Designing a minibinder for a DUF6984 domain from Luteibacter

The target here is a DUF6984 domain-containing protein from Luteibacter, and the sequence below may be one domain of it. The site poses a mixed chemical problem. Its strands present a greasy, partly aromatic surface, with L59, L74, F78, Y86 and W91, but acids are threaded through and around it: D57, D62, D64, E87, E89, D94 and D95. A binder must cover the greasy patches without leaving those negative charges unanswered, and without bringing too many of its own.

Every structure and every outcome below is computed; no measured affinities support them, so whether any of these designs binds is unknown.

Target sequence: MRTLTAEERSLLLYLMRKAGLQRPTDTWLDERRVEDLRGDGVRSGFVLNKHADRDFDNLVSDVDFTDVDGIHVLASLFVDRNNNPYEVEIWKVDDTPLLVLPVFPNP

The binder is a 79-residue minibinder that meets the site with two helices, the third and fourth.

Starting design: MSLEERVREIAFNTPDIDEAFRKLRELRVSPLFNEFLERYREVVRRRSERLGGNLAQIAIYTYKRVIIFLGYLEELARQ

Folding the sequences together gives this model.
Amino acid sequence: MRTLTAEERSLLLYLMRKAGLQRPTDTWLDERRVEDLRGDGVRSGFVLNKHADRDFDNLVSDVDFTDVDGIHVLASLFVDRNNNPYEVEIWKVDDTPLLVLPVFPNP
Amino acid sequence: MSLEERVREIAFNTPDIDEAFRKLRELRVSPLFNEFLERYREVVRRRSERLGGNLAQIAIYTYKRVIIFLGYLEELARQ
Repeated sequence: MRTLTAEERSLLLYLMRKAGLQRPTDTWLDERRVEDLRGDGVRSGFVLNKHADRDFDNLVSDVDFTDVDGIHVLASLFVDRNNNPYEVEIWKVDDTPLLVLPVFPNP
Repeated sequence: MSLEERVREIAFNTPDIDEAFRKLRELRVSPLFNEFLERYREVVRRRSERLGGNLAQIAIYTYKRVIIFLGYLEELARQ
């Protein structure tokens, strides 16, 4: 269990803004504990609530970008029934690990 | 009808995931695409359980992954 990196924070905020969700406070972001998404061997990312009710999630936004090796990546935000961020799925299309997560713009 | 439009139609009009992936395979895009479909059928099925059977969200999830993978195949062909 760990806190968000600067890059993960920027991605989460970007996806939340794109989804029309209220920006969380800086305190909430600083205190958020996350785990690496181990996936089924074809995806990665981070889980913001490992113990959430796993009977429901909702895909609310995504963004695509290119890794430093030229391979396409899709990041997707899922929220629970209360629109709380639950998981950010990061899928690199050749199923190799993401090399660099960029800093996303958040004005 | 373009390949992208055919994928969209399959994804949004085929609620059964196994049938949708069978129809995608029948497009005969390439062996690499078929390998992708074999890997990702179970991924989509597991996600669909989490989406509570929301057909529109399942279709969006499927469509986006397939379209992005097709773009990757096009890039590979240019190399």

On helix 3, binder residues F36 and Y40 lie against the target's W91, R39 pairs with D95, and R47 and R50 reach the acids around D57. On helix 4, Q57 hydrogen-bonds near N58 and L59, Y61 covers F78 and E89, K64 pairs with D62, R65 pairs with E89, and I68 and Y72 cover the far end. Each mutant below is built on the best design so far and compared with it.

The first mutant combines R50H on helix 3 with Y61T on helix 4. R50 forms a salt bridge with the target's D57 and lies against Y86, while Y61 packs on F78 and E89 and hydrogen-bonds to E89. In the R50H, Y61T mutant, predicted recognition of the target is much poorer, and the starting design stays the best. The model finds no dependable placement, so new contacts can't be read. A likely reason is that threonine is too small to replace tyrosine's ring over F78, but the two mutations aren't separated.

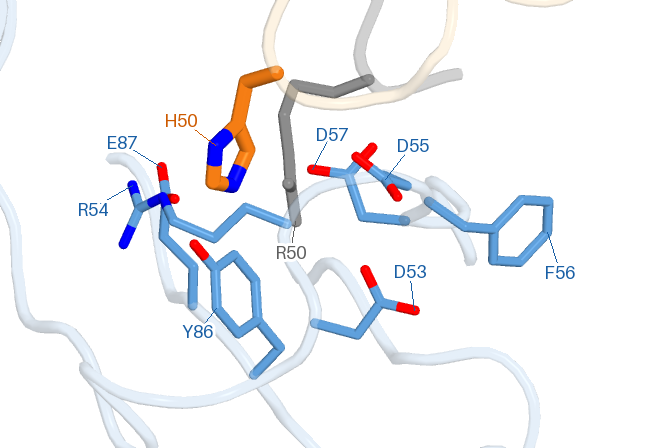
Close-up of R50H laid onto the earlier design's pose, with the old side chain gray, the new one orange and target residues including R54, D57, Y86 and E87 blue. Dashes in these pictures mark polar contacts in a single prediction; the discussion ignores those that don't recur across predictions.

The next mutant carries R39I and E49L, both on helix 3. R39 makes a salt bridge with the target's D95; E49 has no lasting contact. Under R39I with E49L, predicted affinity holds steady, and neither mutation is carried forward. Neither new side chain settles on the target. The D95 salt bridge is lost at no visible cost, perhaps because a charge pair at a loop is exposed to water and adds little.

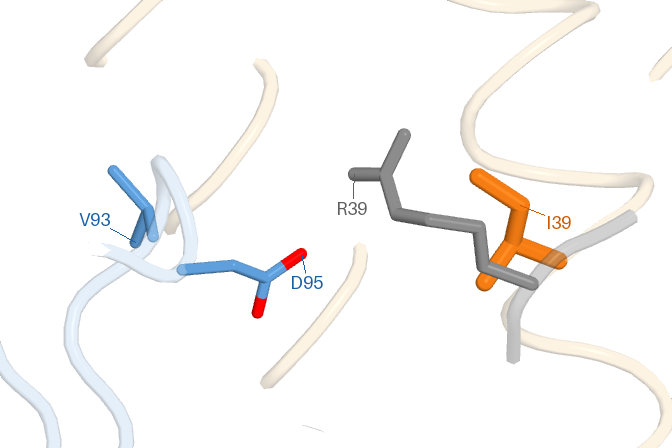
Close-up of R39I, with target residues V93 and D95.

Now two helix 4 positions change together, Q57M and R65W. Q57 hydrogen-bonds to the target's N58 and to the backbone of L59. R65 hydrogen-bonds to S76, pairs with E89 and lies on W91. Against the best design so far, the Q57M, R65W mutant loses heavily on predicted affinity, so the starting design still leads. Its placement is too uncertain to assign contacts. Methionine can't supply the hydrogen bonds of glutamine's amide, which probably hurts, though R65W may share the blame.

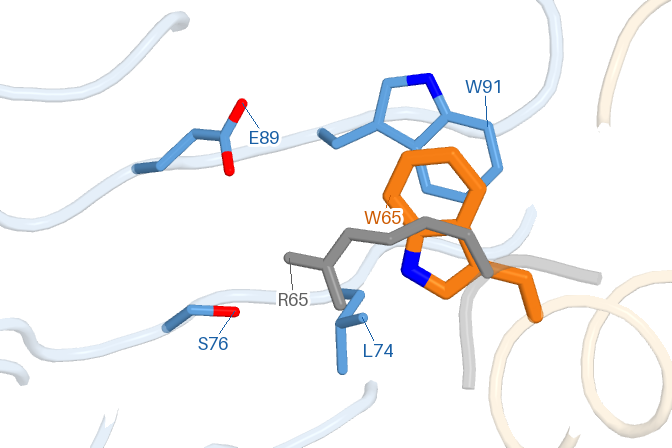
Close-up of R65W, with target residues L74, S76, E89 and W91.

K64R and F69H come next, again on helix 4. K64 packs on the target's D62 and forms a salt bridge with it, while F69 only grazes W91 and V93. Owing to K64R and F69H together, the modelled complex weakens sharply, and both are dropped. No trustworthy arrangement emerges. Arginine keeps lysine's positive charge, so charge loss can't explain the result; histidine's more polar ring may suit V93 less well, but that remains a guess.

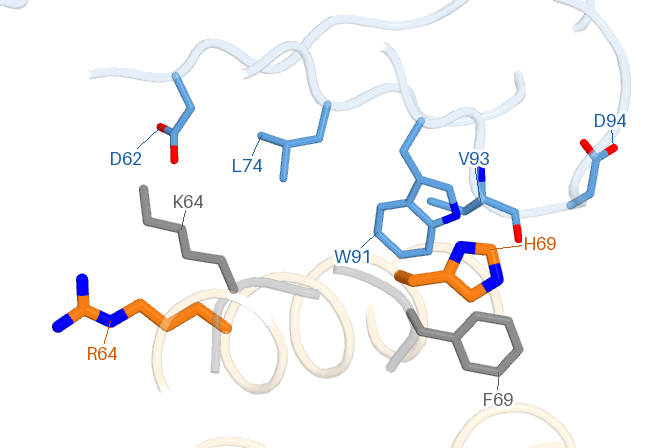
Close-up of F69H and K64R laid onto the earlier design's pose, with target residues D62, L74, W91 and V93.

The following mutant pairs E49N on helix 3 with R65H on helix 4. E49 still has no lasting contact, and R65 has its bonds to the target's S76 and E89 and its packing on W91. Against the best design so far, E49N with R65H likely wins on predicted binding. Both mutations are carried forward. N49 grazes D55, and H65 packs on L74 and W91 but gives up the E89 salt bridge. Elsewhere I68 now packs on D64, and Y72 packs on I71 and hydrogen-bonds to H72 through its own backbone. These contacts don't show which mutation helps.

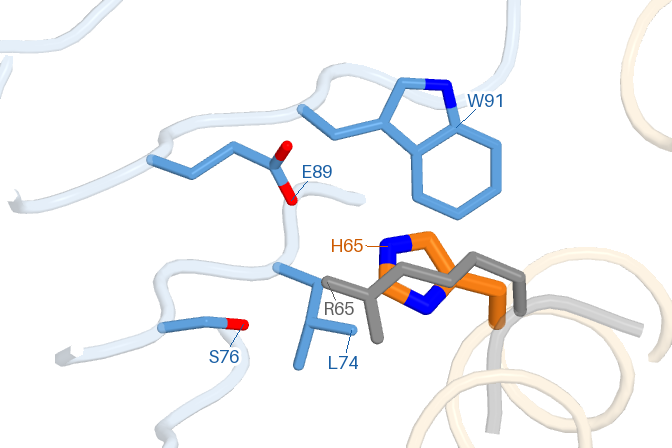
Close-up of R65H, with target residues L74, S76, E89 and W91.

Y61F and Y72N are tried together on helix 4. Y61 packs on the target's L59, F78 and E89 and hydrogen-bonds to E89. Y72 packs on I71, H72 and V93. Due to Y61F and Y72N, the modelled interaction is badly undermined, and the best design so far is unchanged. The predicted binding position is unreliable. Y61F removes only a hydroxyl, and with it the hydrogen bond to E89; Y72N removes a whole aromatic ring. Either loss could matter, and the pair can't say which does.

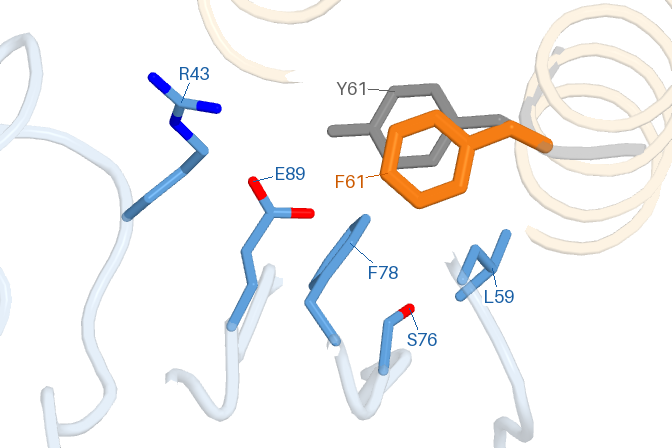
Close-up of Y61F laid onto the earlier design's pose, with target residues L59, S76, F78 and E89.

Q57E and Y61V follow. Q57 hydrogen-bonds to the target's N58 and to the backbone of L59; Y61 has the contacts just described. In the Q57E, Y61V mutant, predicted recognition of the target is much poorer, so neither mutation is kept. Again there is no placement worth reading in detail. Glutamate adds a negative charge to an already acidic site, and valine lacks tyrosine's ring and hydroxyl, so both changes plausibly hurt.

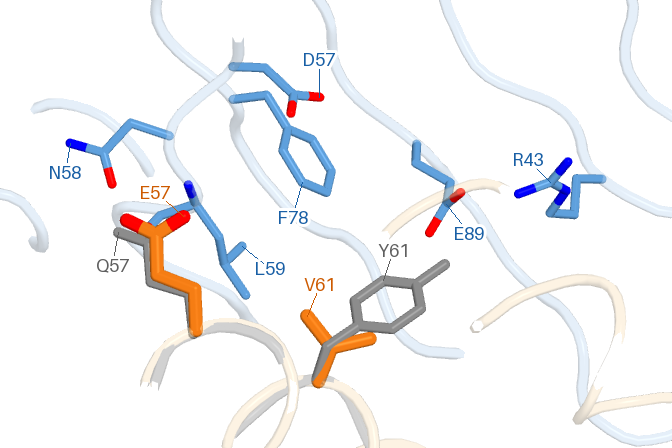
Close-up of Q57E and Y61V laid onto the earlier design's pose, with target residues N58, L59, F78 and E89.

The next mutant joins Y40Q on helix 3 with H65R on helix 4, which restores the starting residue at position 65. Y40 packs on the target's W91, and H65 on L74 and W91. Under Y40Q with H65R, predicted affinity goes up, and both mutations are carried forward. Q40 still packs on W91, while R65 packs on W91 and regains its salt bridge with E89. I68 loses W91, and Y72 loses its hydrogen bond to H72. The restored charge pair may help, but the gain belongs to the pair of mutations.

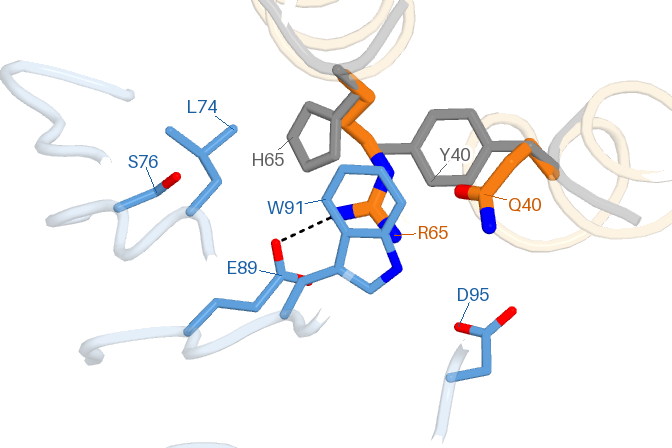
Close-up of H65R and Y40Q, with target residues L74, E89, W91 and D95.

R47M on helix 3 is now combined with R65H on helix 4. R47 forms salt bridges with three target acids, D57, E87 and E89, and packs on F78; R65 pairs with E89 and packs on W91. Against the best design so far, the R47M, R65H mutant loses by a wide margin on predicted affinity, and it is set aside. The model can't settle the binder on the site. Methionine is greasy enough for F78 but leaves the acids without their positive partner, a probable reason for the drop.

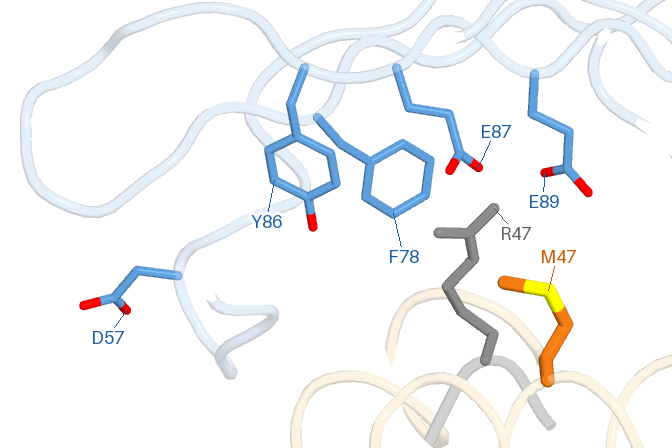
Close-up of R47M, with target residues D57, F78, E87 and E89.

L51N on helix 3 meets Y61T on helix 4. L51 packs on the target's D57 and F78, and Y61 on L59, F78 and E89, with its hydrogen bond to E89. Owing to L51N and Y61T, the modelled complex weakens, and the best design so far stands. The binder shifts: N51 has no lasting contact, T61 only brushes L59, and R47, R50 and Q57 each lose a polar contact. R39 gains packing on D95 and I68 on H72. The likely cause is lost greasy cover over F78, to which both mutations may contribute.

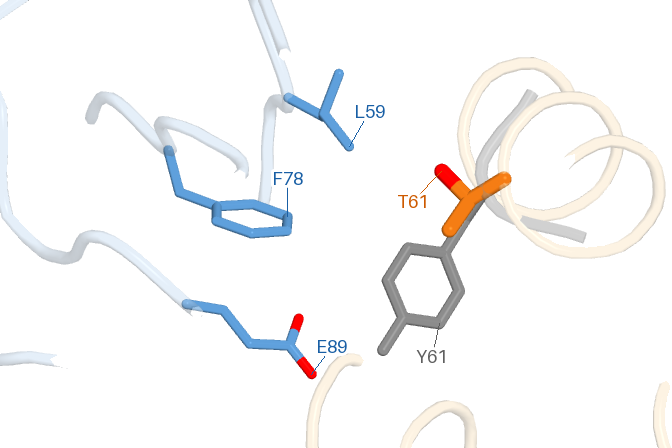
Close-up of Y61T, with target residues L59, F78 and E89.

F36Y on helix 3 is paired with Q57D on helix 4. F36 packs on the target's W91, while Q57 packs on N58 and L59 and hydrogen-bonds to N58 and to the backbone of L59. Against the best design so far, F36Y with Q57D likely loses on predicted binding, and neither is kept. Y36 still packs on W91. D57 of the binder keeps its L59 contacts but loses N58, and R39 loses its salt bridge with D95. The shorter, negatively charged side chain probably suits this acidic site less well than glutamine.

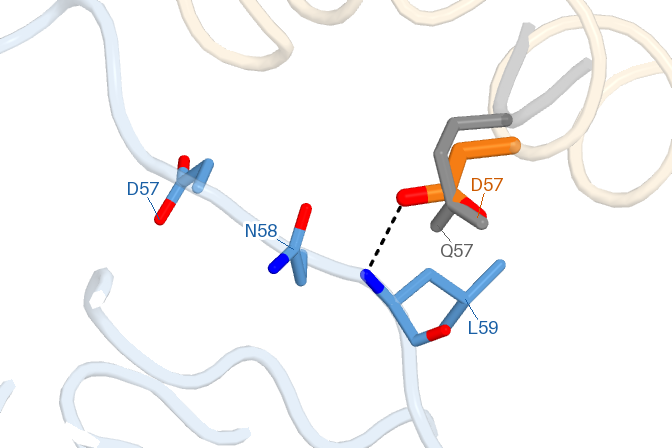
Close-up of Q57D, with target residues D57, N58 and L59.

R47I and R65F replace two arginines at once. R47 bridges the target's D57, E87 and E89 and packs on F78; R65 pairs with E89 and packs on W91. Due to R47I and R65F, the modelled interaction is severely undermined, and both arginines stay. No stable set of contacts can be described. Two positive charges vanish from an acidic patch, which is the likeliest reason, though their shares are unknown.

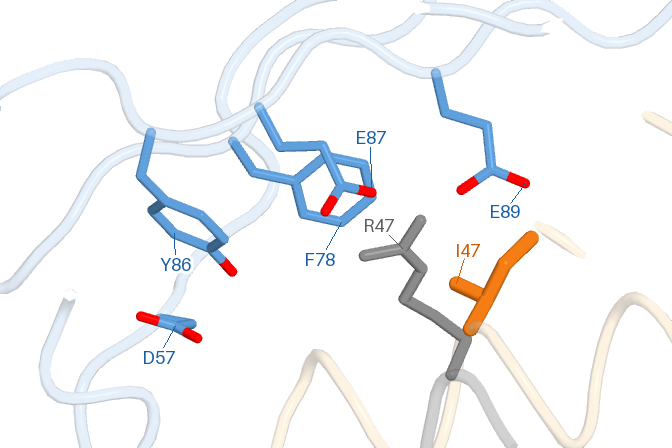
Close-up of R47I, with target residues D57, F78, E87 and E89.

N49D and R50T sit side by side on helix 3. N49 grazes the target's R54 and D55. R50 packs on D57, shares a backbone-to-backbone hydrogen bond with it, and forms a salt bridge with E87. In the N49D, R50T mutant, predicted recognition of the target is intact, with no gain to carry forward. D49 brushes R54, and T50 has only light contacts, including D57 and Y86. Y72 regains its backbone hydrogen bond to H72. Here the loss of R50's charge is tolerated, perhaps because R47 still answers the same acids.

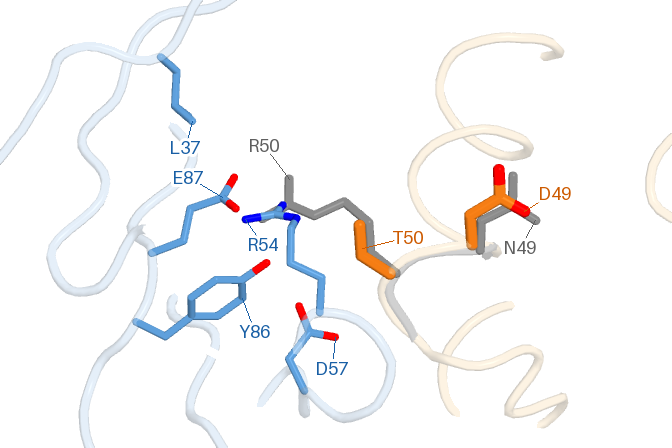
Close-up of R50T and N49D, with target residues R54, D57, Y86 and E87.

R50W is then tried with Y61E. R50 has the D57 and E87 contacts just described, and Y61 its packing on the target's L59, F78 and E89 and its hydrogen bond to E89. Under R50W with Y61E, predicted affinity goes down a long way, and the best design so far is unchanged. The placement is again undependable. Glutamate at 61 would put a negative charge near E89, a likely source of repulsion, while the bulk of tryptophan may add to the trouble.

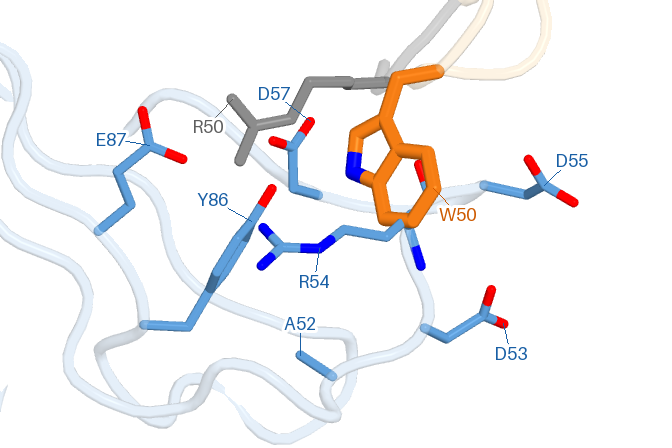
Close-up of R50W laid onto the earlier design's pose, with target residues R54, D57, Y86 and E87.

Q40L on helix 3 comes with I68R on helix 4. Q40 packs on the target's W91, and I68 on D64 and L74. Against the best design so far, the Q40L, I68R mutant loses heavily on predicted affinity, so both old residues remain. The model offers no firm position for the binder. Arginine's charge might suit D64 but sits poorly against greasy L74, which is one possible reason; Q40L isn't tested separately.

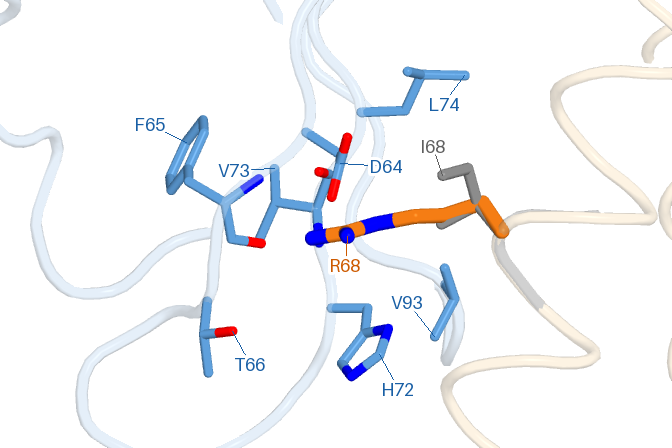
Close-up of I68R laid onto the earlier design's pose, with target residues D64, H72, L74 and V93.

K64I and I68T are neighbors on the same face of helix 4. K64 packs on the target's D62 and forms a salt bridge with it, and I68 packs on D64 and L74. Owing to K64I and I68T, the modelled complex stays intact as before, and neither mutation is adopted. I64 packs on D62 and L74, T68 moves to V93, and Y72 regains its backbone hydrogen bond to H72. New greasy contact with L74 may offset the lost salt bridge.

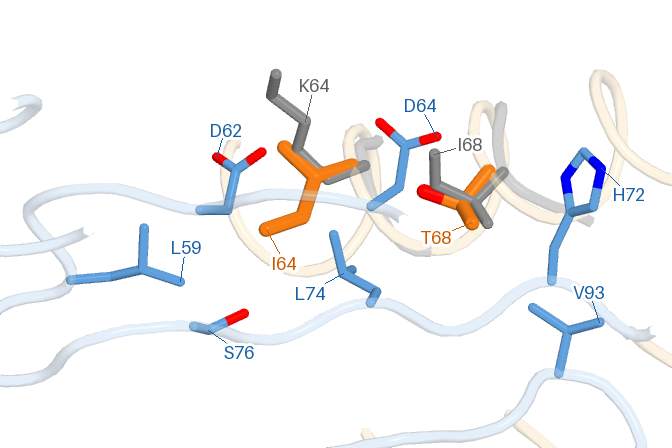
Close-up of I68T and K64I, with target residues D62, D64, L74 and V93.

R50E and R65D reverse two charges. R50 forms a salt bridge with the target's E87 and packs on D57; R65 pairs with E89 and packs on W91. Against the best design so far, R50E with R65D likely loses heavily on predicted binding, and both are rejected. The complex can't be placed with any assurance. Both new side chains are negative and face acids, so repulsion is the probable reason.

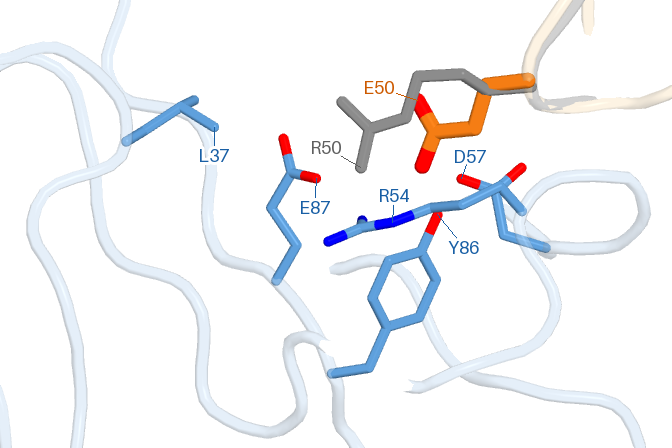
Close-up of R50E laid onto the earlier design's pose, with target residues R54, D57, Y86 and E87.

Y61K and F69Y share helix 4. Y61 packs on the target's L59, F78 and E89 and hydrogen-bonds to E89, while F69 packs on V93. Due to Y61K and F69Y, the modelled interaction is badly undermined, and the best design so far is retained. K61 still packs on L59 and F78 and forms a salt bridge with E89, but Y69 only skims W91 and V93. The binder shifts, losing R50's salt bridge with E87, L51's packing on F78 and Q57's bond to the L59 backbone. The charge pair evidently doesn't make up for these losses, though which mutation causes them is unclear.

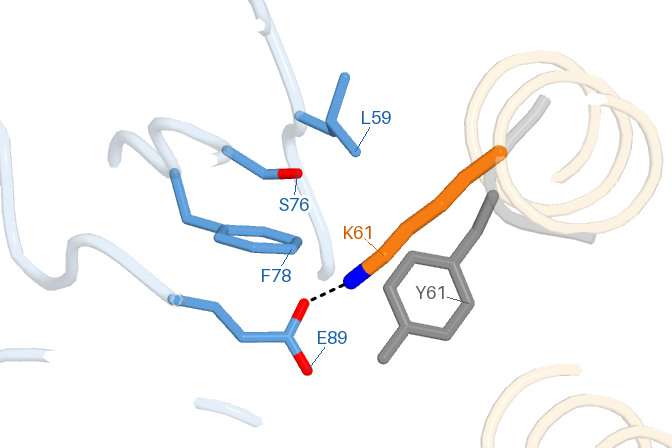
Close-up of Y61K, with target residues L59, S76, F78 and E89.

The best design overall is therefore the Y40Q, H65R mutant, which also keeps E49N. Because position 65 is back to arginine, it differs from the start only by Y40Q and E49N, and it is predicted to bind far better.

Final design: MSLEERVREIAFNTPDIDEAFRKLRELRVSPLFNEFLERQREVVRRRSNRLGGNLAQIAIYTYKRVIIFLGYLEELARQ

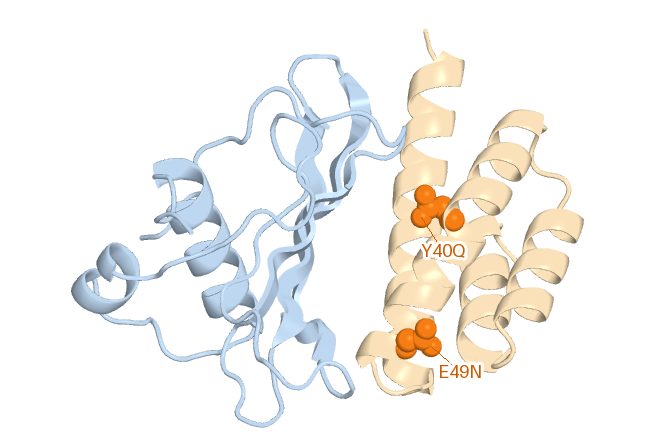
The whole final complex, with the target pale blue, the binder pale orange and the side chains that differ from the start shown as orange spheres.

What this target wants, as far as the predictions favor anything, is a binder that is greasy in the middle and positive where the acids lie. Position 61 has the most consistent record: threonine, phenylalanine, valine, glutamate and lysine all accompany losses, so tyrosine is favored, with its ring over L59 and F78 and its hydroxyl near E89. It never changes alone, however. Position 57 favors glutamine, whose amide serves N58 and the L59 backbone; methionine, glutamate and aspartate all come with losses.

Position 47 favors arginine amid D57, E87 and E89, since both greasy replacements fail, each alongside a change at 65. Position 65 is subtler. Arginine is in the final design, yet histidine also appears in an improved mutant, so the E89 salt bridge isn't strictly required; aspartate there is a poor bet. L51, F69 and Y72 are best left greasy or aromatic, on thinner evidence.

Other positions have more freedom. R39, K64 and R50 can each lose their charge in a mutant that holds steady, though a negative charge at 50 looks risky. Position 68 accepts threonine, while arginine there accompanies a large loss. Glutamine at 40 and asparagine at 49 are favored, but each arrives with a change at 65. Above all, avoid adding acids opposite the target's acids, and avoid stripping the ring from 61.